# A nanobody interface with a DUF721 protein

The target was a DUF721 domain-containing protein from the Bacteroidota/Chlorobiota group.

Target sequence: MPADGPRPLGEVLKEVIDELGVQEEVDEARVVETWASLAGEKINSVTESAWMKGSTLYVKITSAAWRQELHMNRRKWRDRLNGALEAELVDEIVFR

Starting nanobody, numbered sequentially along the chain: QVQLQESGGGLVQAGGSLRLSCAASGITGRIYRMAWYRQTPGKQRERIAIIDSGGNTDYVDSVKGRFTISRDDAKNTMYLQMNSLIPEDTAVYYCNLLAKPDGAIWLFWGRGTQVTVSS

Computed backbone of the complex, before any changes:
């Protein structure tokens, strides 16, 4: 969580007419940021990148052993992630 | 294919300074924010500095006043100027990037650079 506030929201009002595109971008950023926060050091140390496509979160994992472990638990991670987001933004997590 | 390369780490005497760089290659789209994390052995990595696309910065208390993050958007590079270093700053420093290189929002991690501050 940021300490004393970057100001990402300062321009939201003037972009209200583009709300759908802006909202989707905000949601995708929230998902990848929240994943990084929840994953912890062990997973982050083997993560190269994470991104959203549609309602699917993709996470590139550099360790085959960790990739298998995460895949086996992907639904638990998805549910925990959506819980932290307080929204059902992610339908599936794919570990690659 | 996006790659992050940290540089500028090394061994420095307490009270000294270092400047870290993180160069991002392969990015053709918007970079929303860039951040530095650090990780000491046995602990989770901590986000210590962040800079958004508007140039707004934020820092954790332990580095405020000593560290300065900046970015050069023409080079897709960010910097961390680290002054008045203390042994507790010893860590692996990672760059982290939130960007939209191909129409999707991506979070990228660098491989890290070691900073060691001797007393």
């Amino acid at each position: 969580m940021p300490a004393d506030g970057p100001r990402p929201l300062g321009e939201v009002l003037k972009e209200v007419i583009d709300e759908l595109g802006v909202q989707e971008e905000v949601d995708e950023a929230r998902v990848v940021e929240t994943w990084a926060s929840l994953a912890g050091e062990k997973i982050n140390s083997v993560t190269e990148s994470a991104w959203m496509k549609g309602s699917t979160l993709y996470v590139k994992i550099t360790s085959a052993a960790w990739r298998q472990e995460l895949h086996m638990n992907r639904r638990k991670w998805r549910d925990r992630l959506n819980g932290a987001l307080e929204a059902e933004l992610v339908d599936e997590i794919v570990f690659r | 294919q996006v790659q992050l390369q940290e540089s500028g780490g090394g061994l420095v005497q307490a009270g000294g300074s270092l400047r870290l760089s993180c160069a991002a290659s392969g990015i053709t789209g918007r970079i929303y924010r860039m951040a530095w994390y650090r990780q000491t052995p046995g602990k989770q990595r901590e986000r210590i500095a962040i800079i958004d696309s508007g140039g707004n910065t934020d820092y954790v208390d332990s580095v405020k006043g000593r560290f300065t993050i900046s970015r050069d958007d023409a080079k897709n590079t960010m910097y961390l100027q680290m002054n008045s270093l203390i042994p507790e700053d010893t860590a692996v420093y990672y760059c982290n990037l939130l960007a939209k290189p191909d129409g999707a929002i991506w979070l990228f991690w660098g491989r890290g650079t070691q900073v060691t501050v001797s007393s």

All structures and outcomes here came from computational prediction, not from measurements of binding.

## CDR3 beside the target's strand

The first variant changed the binder's W to Y at position 106 and was expected to help. The tryptophan had rested against target S49 and W51. Tyrosine kept only the W51 contact, while the binder's framework Q44 gained one with target G40. A smaller aromatic ring may have let the nanobody settle more comfortably. This variant became the parent.

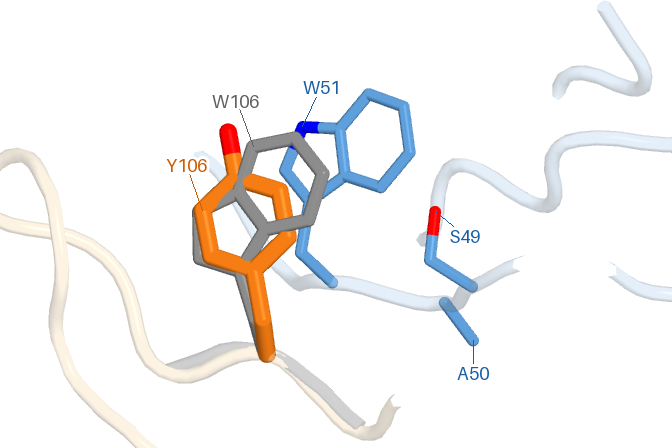
W to Y at position 106 near target S49, A50 and W51, with the old side chain gray, the new one orange and target residues blue. These views use one predicted model apiece and draw its polar contacts as dashes; the description keeps to bonds found in a majority of the models.

## CDR2 and the periphery

Changing D to T at position 52 was expected to hurt. The aspartate had no lasting target contact, and threonine only grazed target V12, E15 and V16. Elsewhere, binder Q44 lost target G40 and binder L107 lost target E33, suggesting an indirect effect.

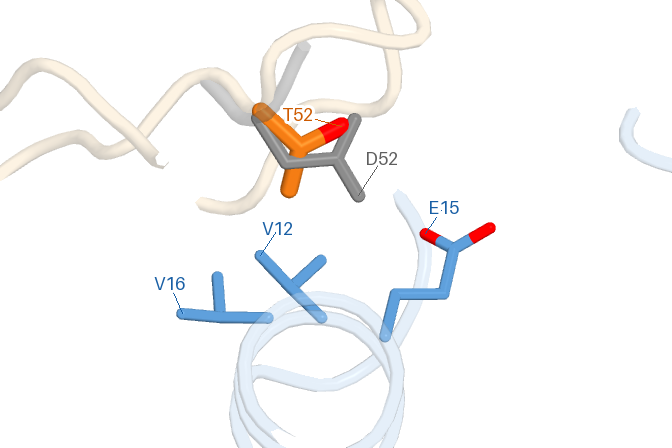
D to T at position 52 near target V12, E15 and V16, with the old binder laid onto the new pose.

G to R at position 54 was expected to make little difference. Glycine had made no stable contact, and arginine merely brushed target D18 and E19, without a salt bridge despite the opposite charges. The parent was retained.

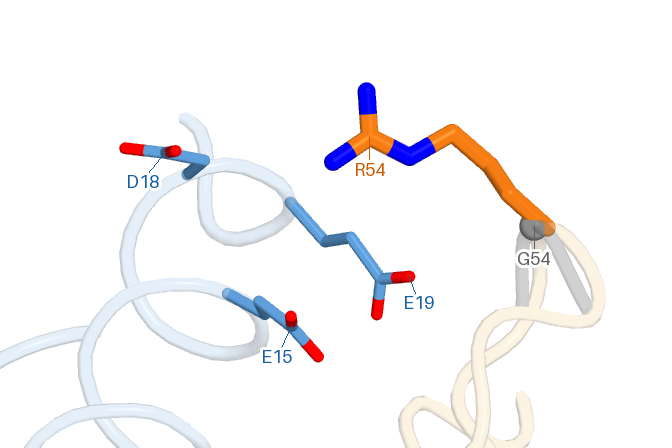
G to R at position 54 near target E15, D18 and E19, with the old binder laid onto the new pose.

Pairing G to R at position 54 with Y to H at position 106 was expected to hurt. The arginine found no steady partner, and histidine still lay against target W51. Binder D58 gained target R7, while binder L107 lost target E33. Since the arginine alone had been neutral, the smaller, more polar ring was the likelier cause.

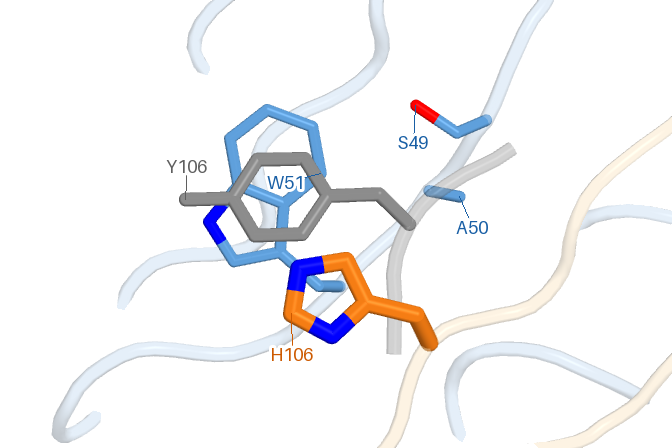
Y to H at position 106 near target S49, A50 and W51.

## CDR1 and CDR3 along the helix and strand

L to H at position 98, in CDR3, was expected to hurt severely. Leucine had met A29 on the target's helix, but the variant could not be placed reliably. A polar ring plausibly suited alanine's methyl group less well.

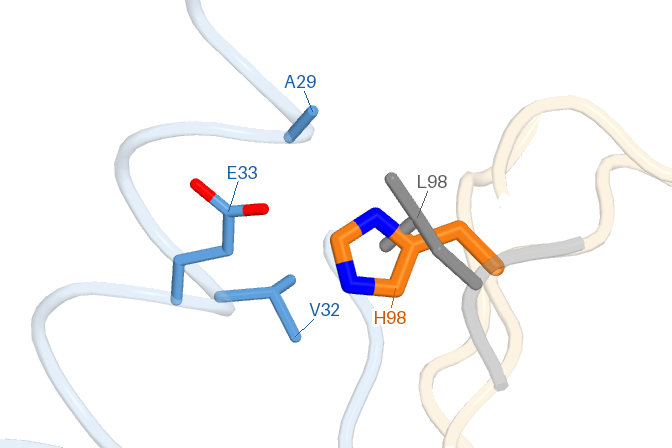
L to H at position 98 near target A29, V32 and E33.

The next variant combined Y to F at position 106 with L to F at position 107 and was expected to hurt badly. The parent's L107 had fitted against target V32, E33 and A36, with a backbone hydrogen bond to target A50. No dependable pose emerged. Crowding at 107 or the missing hydroxyl at 106 could have been responsible, but the two were not separated.

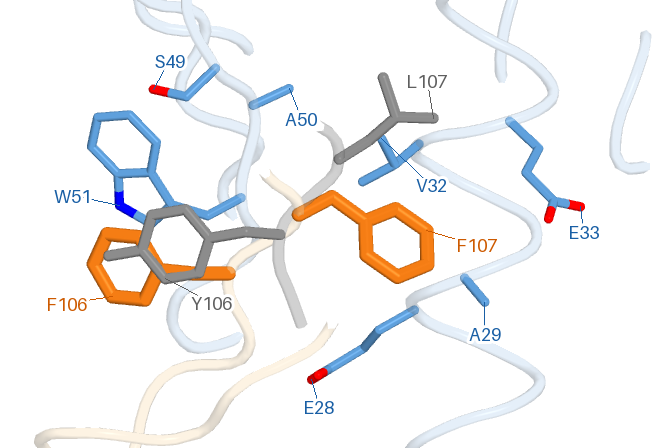
Y to F at position 106 and L to F at position 107 near target V32, E33, A50 and W51.

Together, R to N at position 33 and L to I at position 98 were expected to hurt greatly. The pose became uncertain. R33, in CDR1, had formed a salt bridge with target E33 that neutral asparagine could not reproduce, and isoleucine reshaped the side chain facing target A29. Either could have mattered.

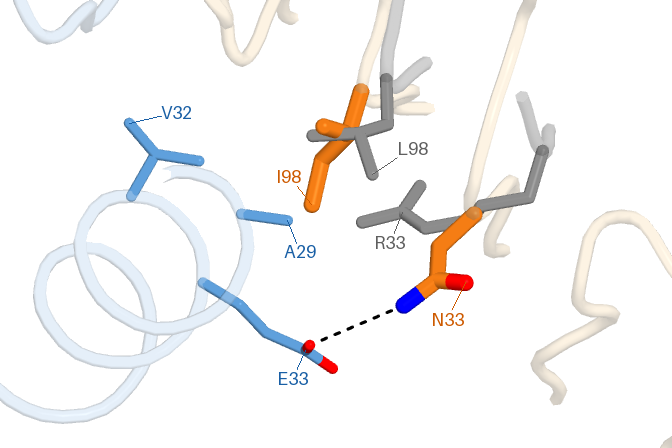
R to N at position 33 and L to I at position 98 near target A29, V32 and E33.

Y to D at position 106 was also expected to hurt severely, and left no trustworthy pose. A short, charged side chain presumably could not replace tyrosine's broad surface against target W51.

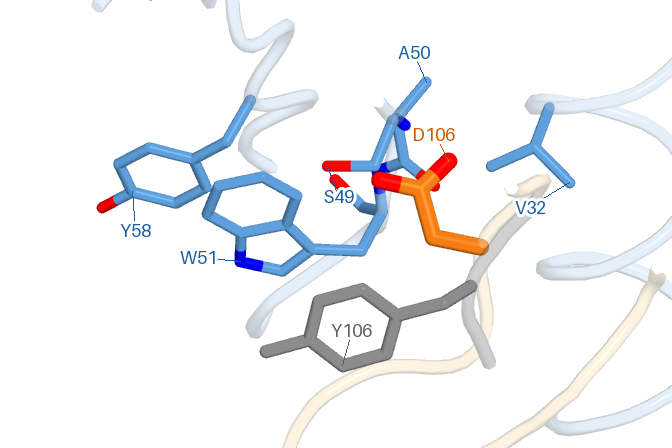
Y to D at position 106 near target S49, A50 and W51, with the variant laid onto the parent's pose.

With R to N at position 33 and L to K at position 98, the variant was expected to hurt heavily. Its placement was again unreliable. Lysine evidently did not make up for removing both the salt bridge to target E33 and the leucine against target A29, though each mutation's share remained unknown.

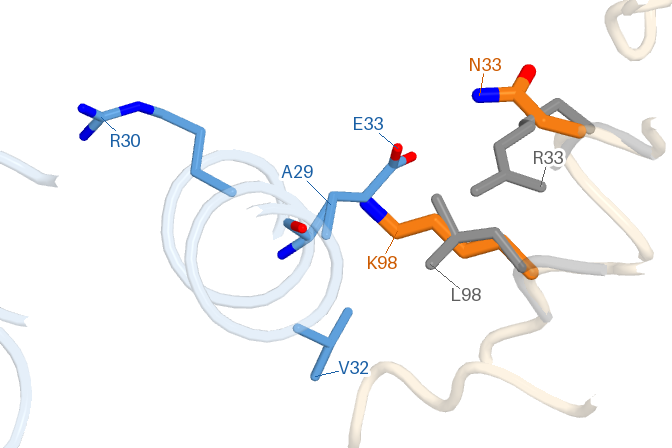
R to N at position 33 and L to K at position 98 near target A29 and E33, with the variant laid onto the parent's pose.

Y to L at position 106 was expected to hurt a great deal. Leucine still touched target W51, so hydrophobic contact alone seemed insufficient without a flat ring. In the framework, binder Q39 gained a hydrogen bond to target E41, but binder Q44 lost target G40 and its hydrogen bond to the E41 backbone.

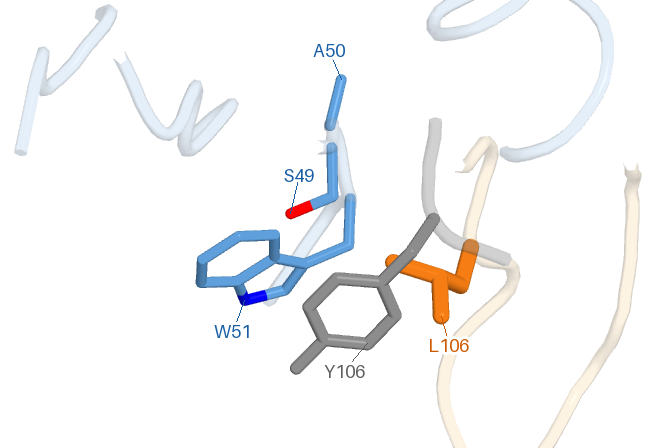
Y to L at position 106 near target S49, A50 and W51.

In CDR1, Y to W at position 32 was expected to hurt markedly. Tyrosine had hydrogen-bonded to target E25, whereas tryptophan leaned on target E25 and A29, and the pose shifted. Binder Q39 and L98 gained contacts, but binder Q44 lost target G40, and both Q44 and R45 lost hydrogen bonds to target E41. The bulkier ring probably displaced the nanobody.

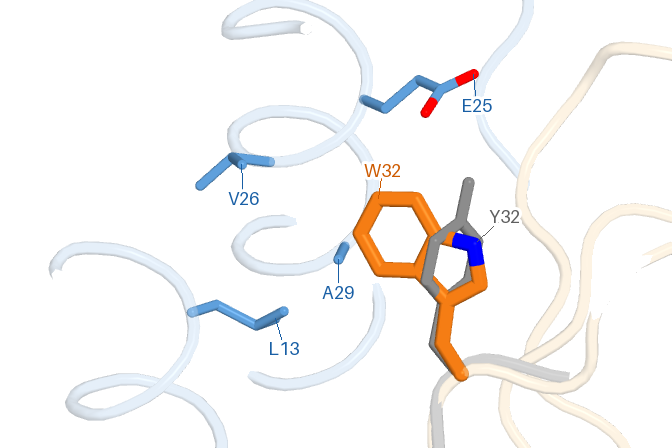
Y to W at position 32 near target E25, V26 and A29, with the old binder laid onto the new pose.

Combining I to L at position 105 with Y to D at position 106 was expected to hurt severely. Isoleucine had lain along target E25, E28 and A29, but this variant had no credible pose. The aspartate alone had done the same, so leucine's effect could not be judged.

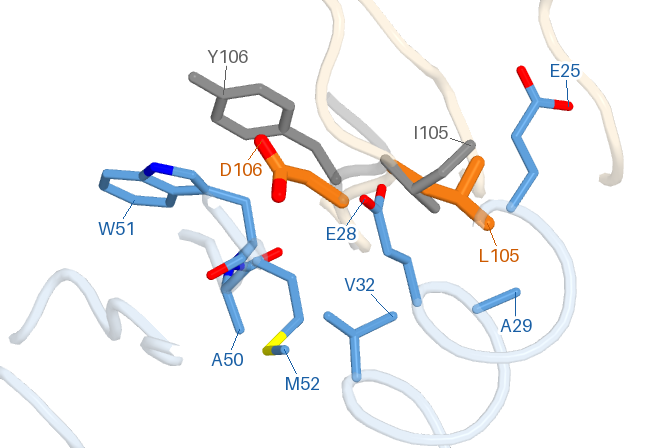
I to L at position 105 and Y to D at position 106 near target E25, E28, A29 and W51, with the variant laid onto the parent's pose.

Y to L at position 106 plus F to V at position 108 was expected to hurt badly. Leucine kept target W51, but valine scarcely reached target E48 and S49, where phenylalanine had covered S49. Binder Q44 and R45 again lost contacts with target G40 and E41. The leucine alone had been very costly, leaving valine's contribution unclear.

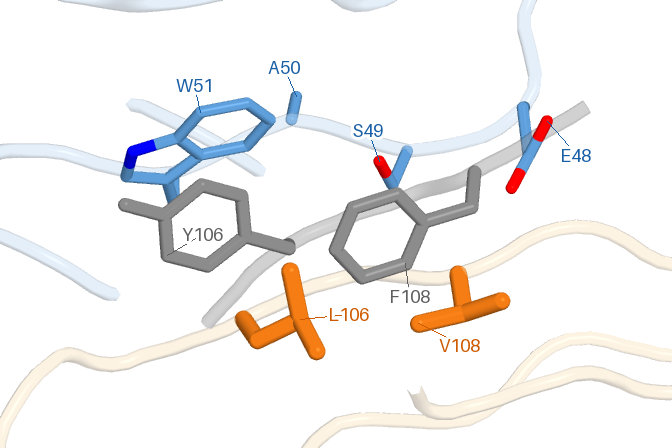
Y to L at position 106 and F to V at position 108 near target E48, S49 and W51.

## Loop positions in and around the interface

G to R at position 54 together with A to S at position 104 was expected to help. The arginine had no steady contact. In CDR3, alanine had only skimmed target E28, W51 and M52, whereas serine sat against W51 and hydrogen-bonded to the M52 backbone. Because the arginine alone had changed little, serine probably supplied the gain. Both mutations passed into the new parent.

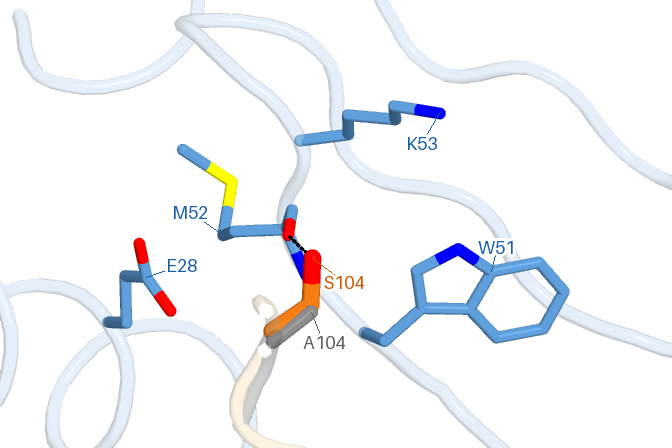
A to S at position 104 near target E28, W51, M52 and K53.

R to K at position 30, in CDR1, was expected to leave things much as they were. Neither side chain held on to the target, and the charge was preserved. The mutation was not kept.

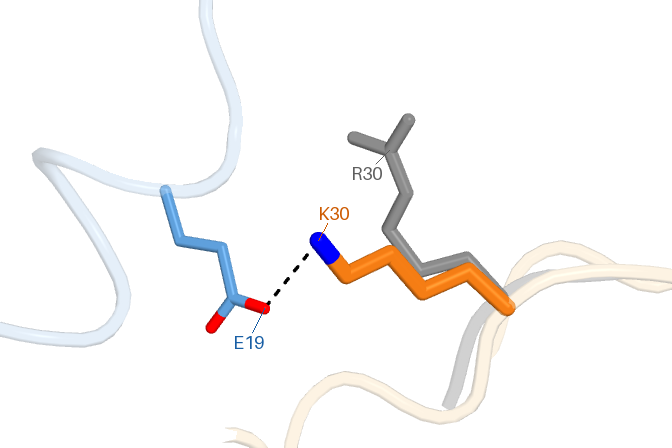
R to K at position 30 near target E19, with the old binder laid onto the new pose.

On its own, Y to H at position 106 was expected to hurt. Histidine kept target W51, but binder Q44 lost target G40. This supported the earlier suspicion that histidine was a poorer partner here than tyrosine.

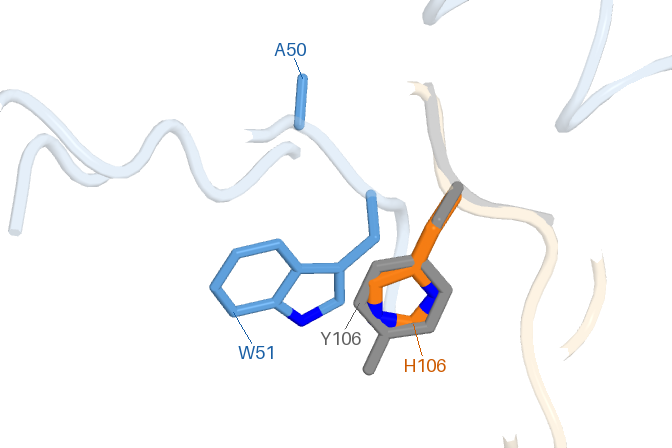
Y to H at position 106 near target A50 and W51, with the old binder laid onto the new pose.

## The whole interface

The best design carried G to R at position 54, A to S at position 104 and W to Y at position 106. It was expected to bind better than the starting nanobody, and its interface was modelled with confidence.

Final sequence: QVQLQESGGGLVQAGGSLRLSCAASGITGRIYRMAWYRQTPGKQRERIAIIDSRGNTDYVDSVKGRFTISRDDAKNTMYLQMNSLIPEDTAVYYCNLLAKPDGSIYLFWGRGTQVTVSS

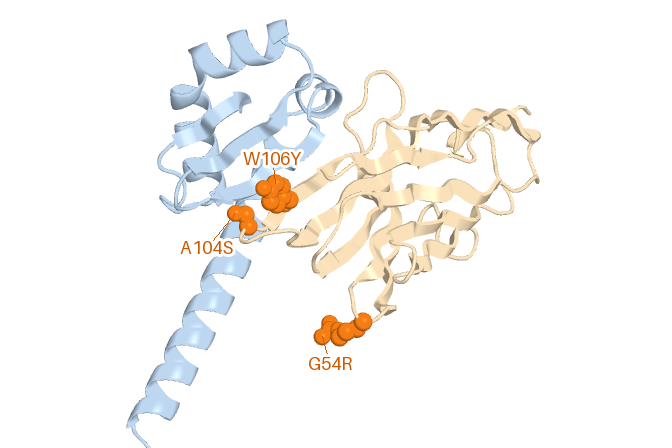
The final complex, with the target pale blue, the binder pale orange and side chains differing from the start as orange spheres.

The predictions favored a CDR3 running along the target's strand, with backbone hydrogen bonds from binder L107 to target A50 and binder W109 to target E48. Target W51 was best served by tyrosine at binder position 106 and a small hydrogen-bonding serine at 104. Hydrophobic binder residues I105 and L107 covered the helix, and F108 covered target S49, although none was changed in isolation.

The target's glutamates took polar or positive partners: binder Y32 and K100 for E25, R33 for E33, and framework Q44 and R45 for E41. Binder positions 30 and 54 tolerated the substitutions tried.

The predictions argued against histidine, leucine or aspartate at binder position 106, tryptophan at 32, histidine at 98 and threonine at 52. They also disfavored replacing binder R33 and L98 together, or placing phenylalanine at both 106 and 107.